Researcher: The target is ribosome-binding factor A from a Gammaproteobacteria bacterium: MPSQDFKRSDRIADLIKVEISKIINTEVKDPRVVGITVLGVNISPDMKKADIYISDSNSFSDIKIEEIKIGLEKSKGFIRRKLSQNLDLRRTPEIFFKVENLFY

The starting nanobody, numbered sequentially like the target, is: QVQLVESGGGLVQAGGSLRLSCAASGSISSNDVVGWYRQAPGKQRELVATIITPVNIKYADSVKGRFTISRDNAKNTVYLQMNSLKPEDTAVYYCRHGGVGRSGFLRYWGQGTQVTVSS

A model of the two together, with the target as the first chain:
Amino acid sequence: MPSQDFKRSDRIADLIKVEISKIINTEVKDPRVVGITVLGVNISPDMKKADIYISDSNSFSDIKIEEIKIGLEKSKGFIRRKLSQNLDLRRTPEIFFKVENLFY
Amino acid sequence: QVQLVESGGGLVQAGGSLRLSCAASGSISSNDVVGWYRQAPGKQRELVATIITPVNIKYADSVKGRFTISRDNAKNTVYLQMNSLKPEDTAVYYCRHGGVGRSGFLRYWGQGTQVTVSS
Repeated sequence: MPSQDFKRSDRIADLIKVEISKIINTEVKDPRVVGITVLGVNISPDMKKADIYISDSNSFSDIKIEEIKIGLEKSKGFIRRKLSQNLDLRRTPEIFFKVENLFY
Repeated sequence: QVQLVESGGGLVQAGGSLRLSCAASGSISSNDVVGWYRQAPGKQRELVATIITPVNIKYADSVKGRFTISRDNAKNTVYLQMNSLKPEDTAVYYCRHGGVGRSGFLRYWGQGTQVTVSS
């Protein structure tokens, strides 16, 4: 159903959100990403890019946000590989982490 | 688009309780970041409490132990239970939703509800 492209991309974004949350919380060992929350995933219409929105669950400090960014970037290759393995997608999108103080 | 309506404000005596509600309409996610903020006259708006999930809740130090934030995703509503109210809690209380949409991360504010605590 071609008219369902937004429903399919929303469904894929939800699958990525659940799986990335699981990978980060159970398989990534970098202490800088412990306790973060995946708020959601926005996938591009062509499904080549996925923006992963991250909140630091218990801090509003800019210093902690920078450490989270570093840890996620160091872990990105591992995370994308696990995502590809665990979700049977034809093509795994490129991952972009959006880590900011999303309350303000 | 999302519209937020706060309710439950009013006049209460010190030591009393109020329950604020923030009802959302439109397309929202159960994973939105929802916050309660307050602004007293002549002061800057300050964060009071936030919730993402039941295990991801934070309070301002000034309200810890007295205020409880909760959400009912089936009703698209977030609550702020305010107990042991003090005159310094007098303010307009605003809710805010932050969520991921197709255009990125979007933030929505309610219009506010007045809370007045009399001695």

Modeller: All structures and binding outcomes here are computational estimates, and none has been measured.

Researcher: Does the variant with R96K and G101A, both in CDR3, hold the target more tightly?

Modeller: In the prediction, yes, and it becomes the baseline. K96 keeps arginine's hydrogen bond to the target's L102 backbone, loses the one to F103, and rests against L102 instead of F103. A101 preserves a backbone bond to target N42. This design alone cannot credit either mutation.

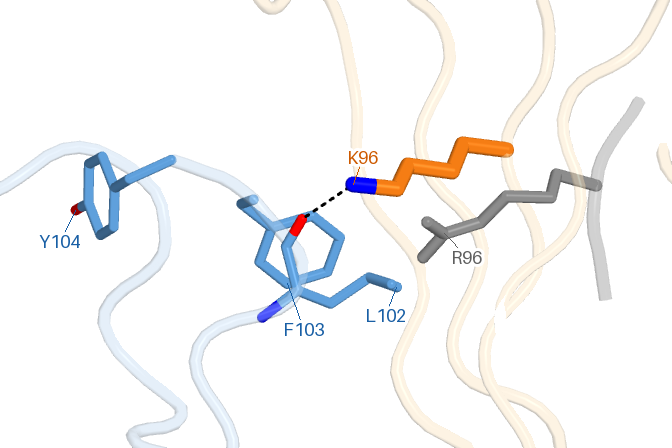
R96K beside target L102, F103 and Y104, with the old side chain gray, the new one orange and target residues blue. Here and below, any dashes link polar atoms that lie close in one sampled model; the text goes by what most predictions agree on, which may be fewer bonds.

Researcher: Does G104S in CDR3 make the binder less effective?

Modeller: Yes, it is predicted to be far less effective. The glycine only grazes target N42 and Y53, and the serine variant cannot be placed reliably. The loop may need glycine's small size or flexibility.

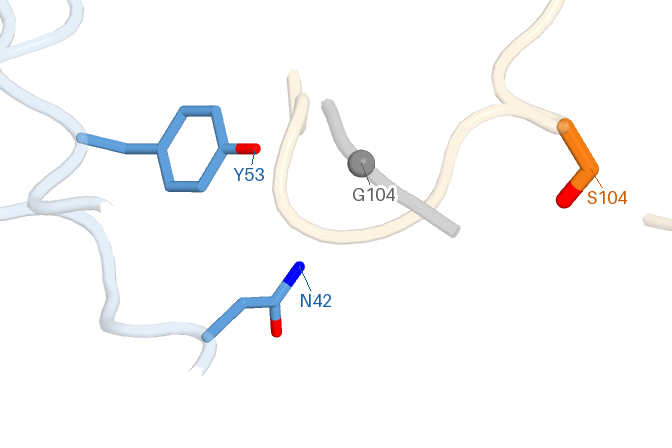
G104S laid onto the earlier design's pose, near target N42 and Y53.

Researcher: What happens to binding with K58Q in CDR2?

Modeller: Predicted binding improves, so Q58 joins the baseline. Lysine lies against target S59 and F60. Glutamine keeps those contacts, reaches target N58, and hydrogen-bonds to the S57 and S59 backbones and the S59 side chain. Its amide, both donor and acceptor, seems suited to this polar loop.

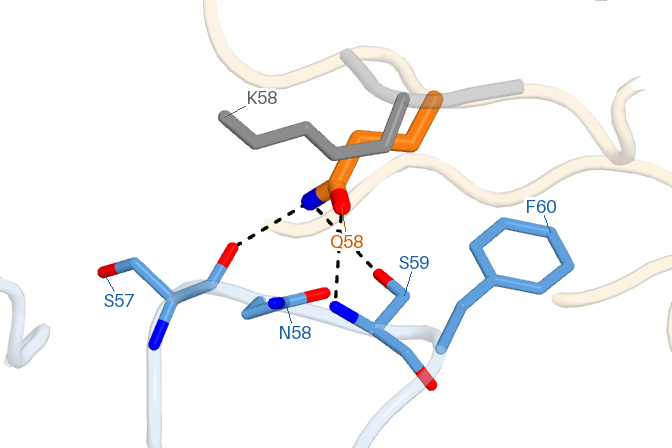
K58Q with target S57, N58, S59 and F60.

Researcher: Can you tell me whether Q58G damages the interface?

Modeller: Yes, binding is expected to suffer. Glycine gives up glutamine's hydrogen bonds and hardly reaches target N58 and F60. Binder T50 and I52 also lose contacts with that loop, so Q58 stays.

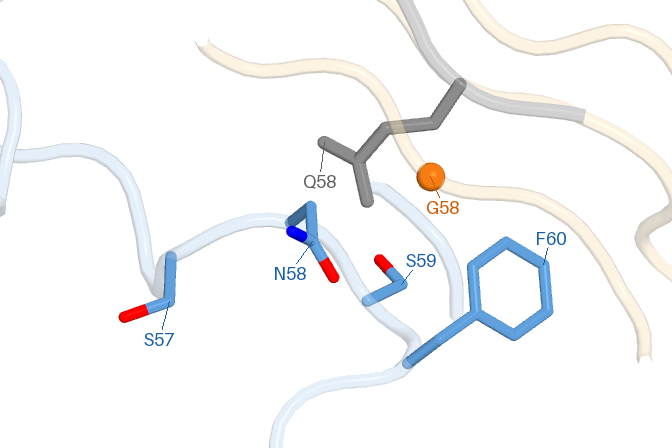
Q58G beside the target's S57 to F60 stretch.

Researcher: Is binding gained or reduced with G35P in CDR1 plus T50P in CDR2?

Modeller: Greatly reduced, by the prediction. P35 presses on target L102 and F103, where glycine only brushed F103. P50 still touches F103 but loses threonine's hydrogen bond and packing with target S59. Prolines may also strain the binder's strands.

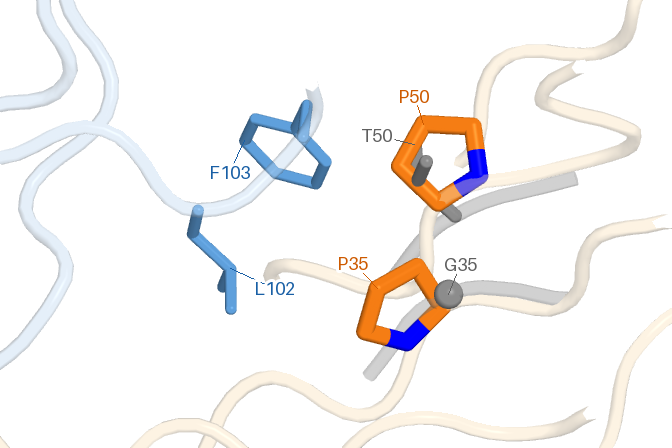
G35P and T50P near target L102 and F103, with the old binder laid onto the new pose.

Researcher: Any binding penalty from T50P alone?

Modeller: Yes, a predicted penalty, though a smaller one. Proline has no hydroxyl to offer target S59, and it trades contact with S59 and F103 for F60. The milder loss suggests G35P adds harm in the pair. Neither is kept.

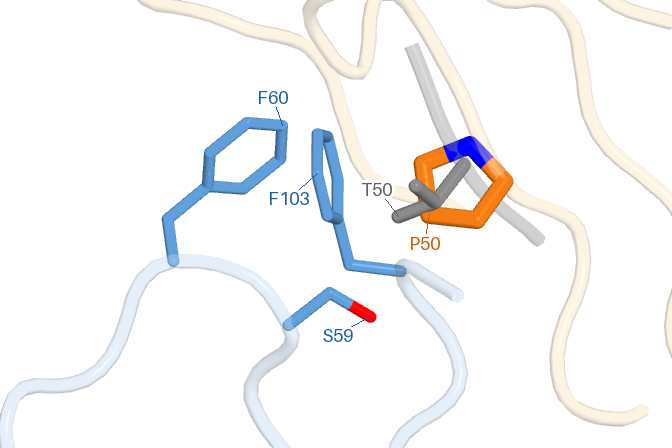
T50P with target S59, F60 and F103.

Researcher: Does the K96L variant hold on more tightly?

Modeller: Seemingly not; its modelled grip loosens sharply. Leucine's side chain cannot replace lysine's hydrogen bond to the target's L102 backbone and scarcely meets that residue. Binder Q58 also loses contacts with target S59.

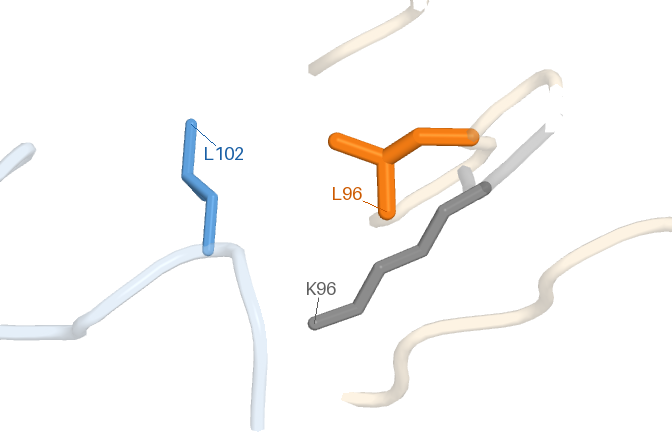
K96L next to target L102.

Researcher: Does V33T in CDR1 render the binder less effective?

Modeller: No, it is predicted to be more effective, and T33 enters the baseline. Valine touches target L39, L102 and F103, whereas the similarly sized but more polar threonine touches only L102. Binder L47 gains contact with target Y104, and binder I52 with L102, so the benefit may be indirect.

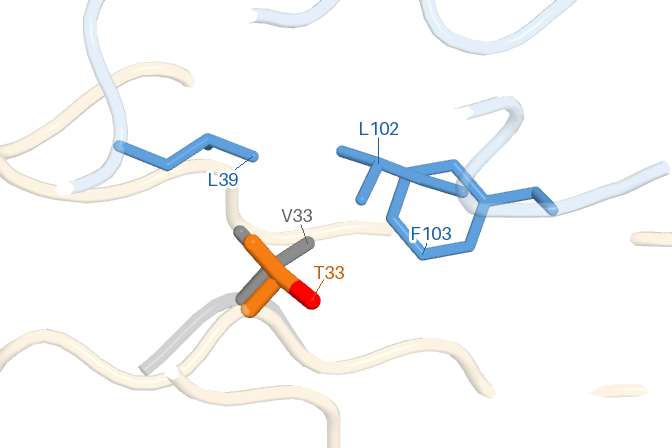
V33T with target L39, L102 and F103.

Researcher: What happens if we go with N31E in CDR1?

Modeller: Computed binding gets much weaker. Glutamate forms a salt bridge with target K17, which asparagine only skims. However, binder L47 and I52 lose target Y104 and F103 respectively, and binder Q58 loses a hydrogen bond to S59. Those losses may outweigh the new charge pair.

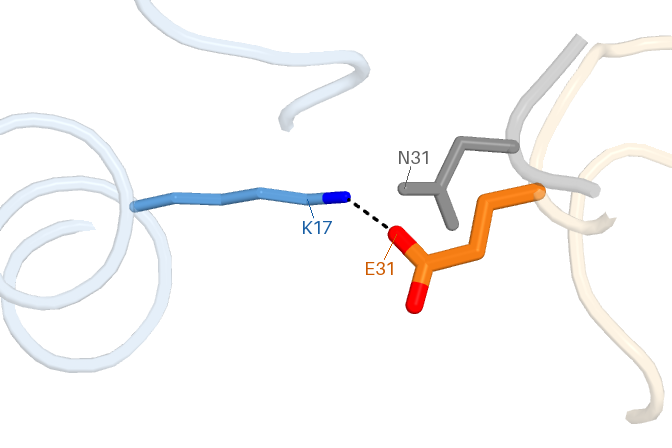
N31E beside target K17.

Researcher: Do V34W in CDR1 and R107Q in CDR3 together damage the interface?

Modeller: Yes, predicted binding suffers badly. Valine's marginal contact with target F103 gives way to a tryptophan with no consistent partner. Q107 keeps arginine's bond to the target's N101 backbone but loses the E100 salt bridge, and the binder shifts position. Added bulk, lost charge or both could be responsible.

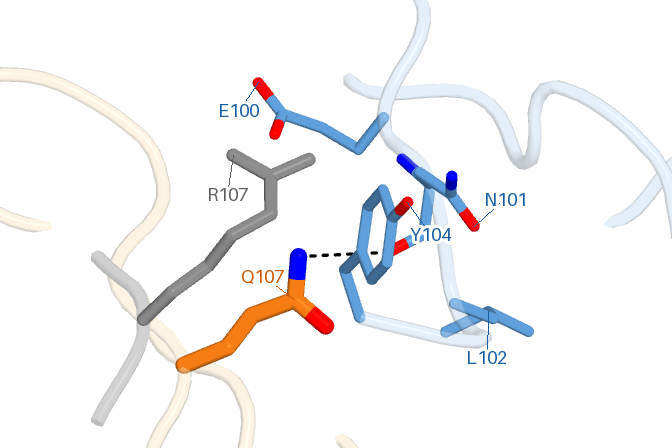
R107Q with target E100, N101, L102 and Y104.

Researcher: Is binding gained or reduced with the reversal K96R?

Modeller: Much reduced, in the prediction. Both side chains hydrogen-bond to the target's L102 backbone, so the contacts don't explain it. Still, this isolated mutation supports keeping lysine in the present baseline.

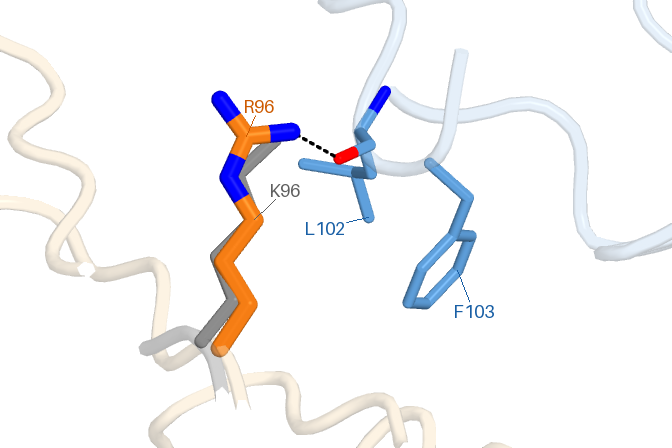
K96R beside target L102 and F103.

Researcher: Any penalty from Q58K combined with V100I in CDR3?

Modeller: Yes, a large predicted one. Lysine loses glutamine's hydrogen bonds and retains only target F60. Isoleucine sits against target L39, G40 and Y53, just as valine does. The earlier K58Q result points to position 58, though V100I may contribute.

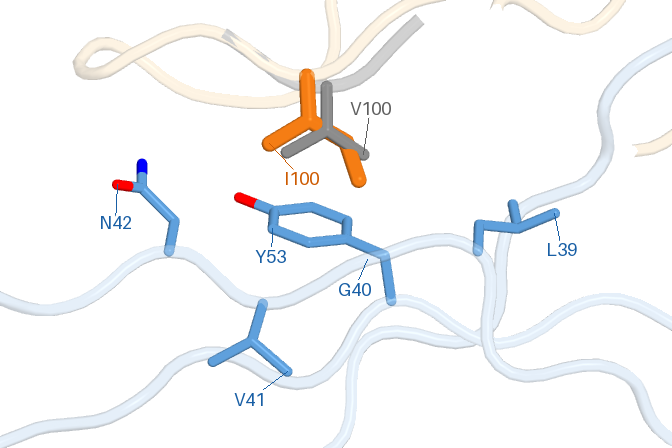
V100I with target L39 to N42 and Y53.

Researcher: Does the variant with R102D in CDR3 grip more tightly?

Modeller: Seemingly not; it is predicted to be far looser. Arginine lies against F6 and forms a salt bridge with D10 on a target helix. The aspartate variant has no dependable placement, but repulsion from D10 is plausible.

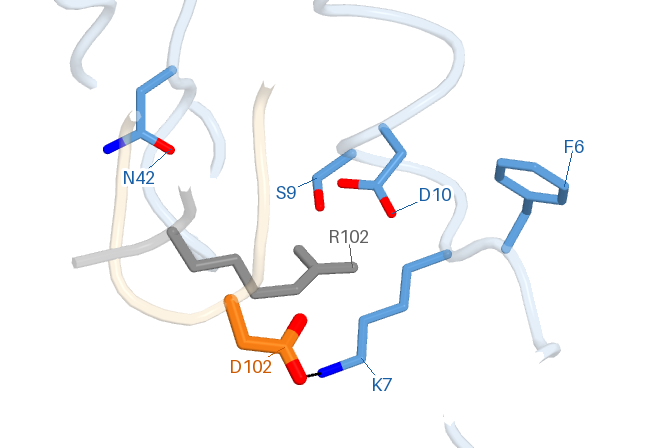
R102D near target F6, K7, S9, D10 and N42.

Researcher: Does R102N leave the binder less effective?

Modeller: Yes, far less, as modelled. Asparagine hydrogen-bonds to target S9 and the I43 backbone in place of the F6 and D10 contacts. The binder moves, and its Y37 loses target F103. Since a neutral replacement also fares poorly, arginine's reach and positive charge probably matter.

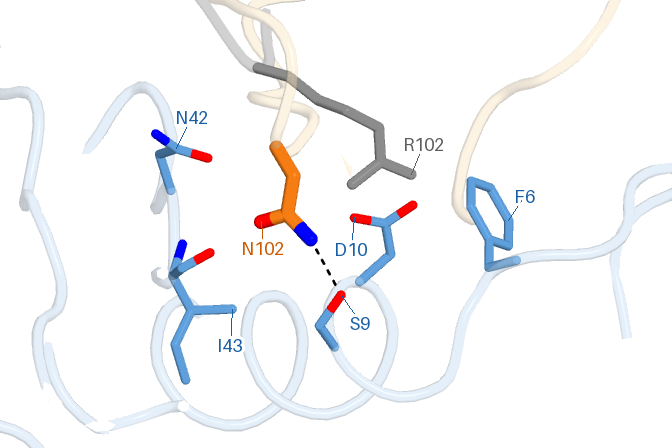
R102N with target F6, S9, D10, N42 and I43.

Researcher: What happens to binding with T50L and Y59H, both in CDR2?

Modeller: It is predicted to weaken greatly. Leucine gives up threonine's contacts with target S59 and F103 and merely grazes L102. Histidine loses tyrosine's faint contact with target F60. Binder Y37 also switches its hydrogen bond from the target's F103 backbone to that of L102. The two mutations' effects cannot be separated.

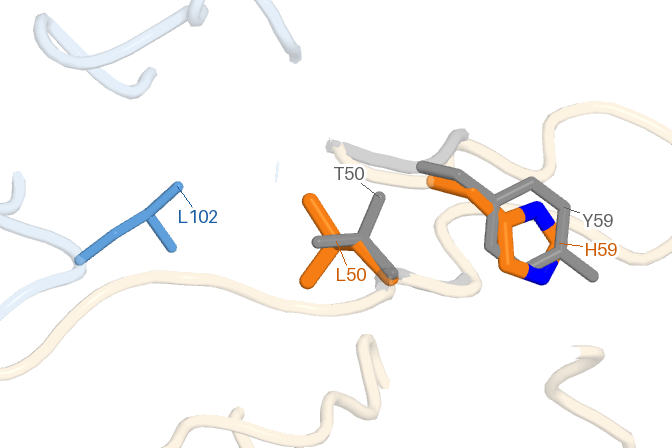
T50L and Y59H near target L102, with the old binder laid onto the new pose.

Researcher: Can you tell me whether T50I damages the interface?

Modeller: Yes, binding is expected to suffer heavily. Isoleucine contacts target L102 instead of S59 and F103, and binder Y37 makes the same switch. Isoleucine is branched like threonine, which suggests that threonine's hydroxyl or smaller size is what counts.

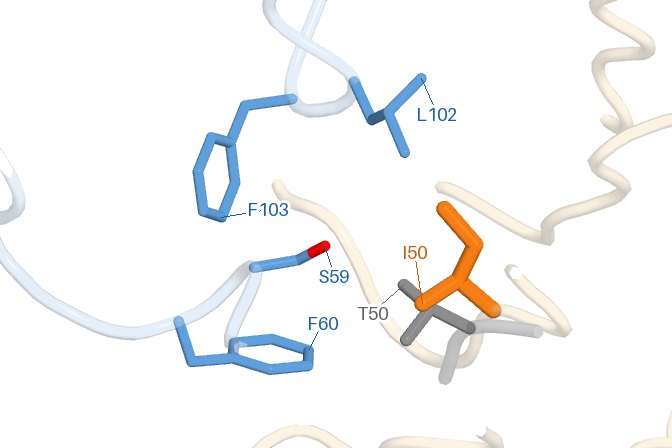
T50I with target S59, F60, L102 and F103.

Researcher: Which design comes out best overall?

Modeller: The one carrying V33T, K58Q, R96K and G101A. It is predicted to bind far better than the start, with a confidently modelled interface: QVQLVESGGGLVQAGGSLRLSCAASGSISSNDTVGWYRQAPGKQRELVATIITPVNIQYADSVKGRFTISRDNAKNTVYLQMNSLKPEDTAVYYCKHGGVARSGFLRYWGQGTQVTVSS

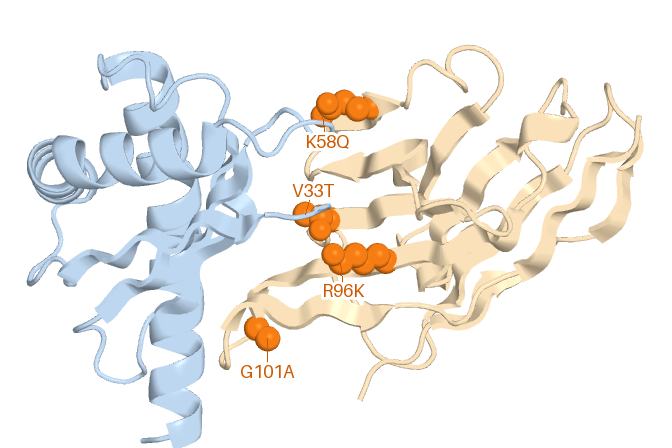
The whole final complex, with the target pale blue, the binder pale orange and side chains that differ from the start as orange spheres.

Researcher: What does this target want from a binder?

Modeller: The predictions favor neutral hydrogen-bonding partners for the target's S57 to F60 loop: glutamine at binder position 58 and a compact threonine at 50. Near target L102 they favor threonine at 33 and lysine at 96, over either arginine or leucine there. At binder position 102 they favor a long, positive arginine that reaches target F6 and D10, and at 104, glycine.

Binder Y37, L47, I52, V100 and F105 cover a largely hydrophobic surface that includes target L39, Y53, F60, L102 and F103. Binder R107 pairs with target E100, and the backbone of binder A101 bonds to target N42. None of these positions is mutated alone, so their preferences are less certain.

The predictions argue against proline or larger hydrophobic side chains at 50, glycine or lysine at 58, short polar or acidic residues at 102, and glutamate at 31. A new contact, even a salt bridge, seems a poor trade when it disturbs the hold on the target's S57 to F60 loop and its L102 to Y104 tail.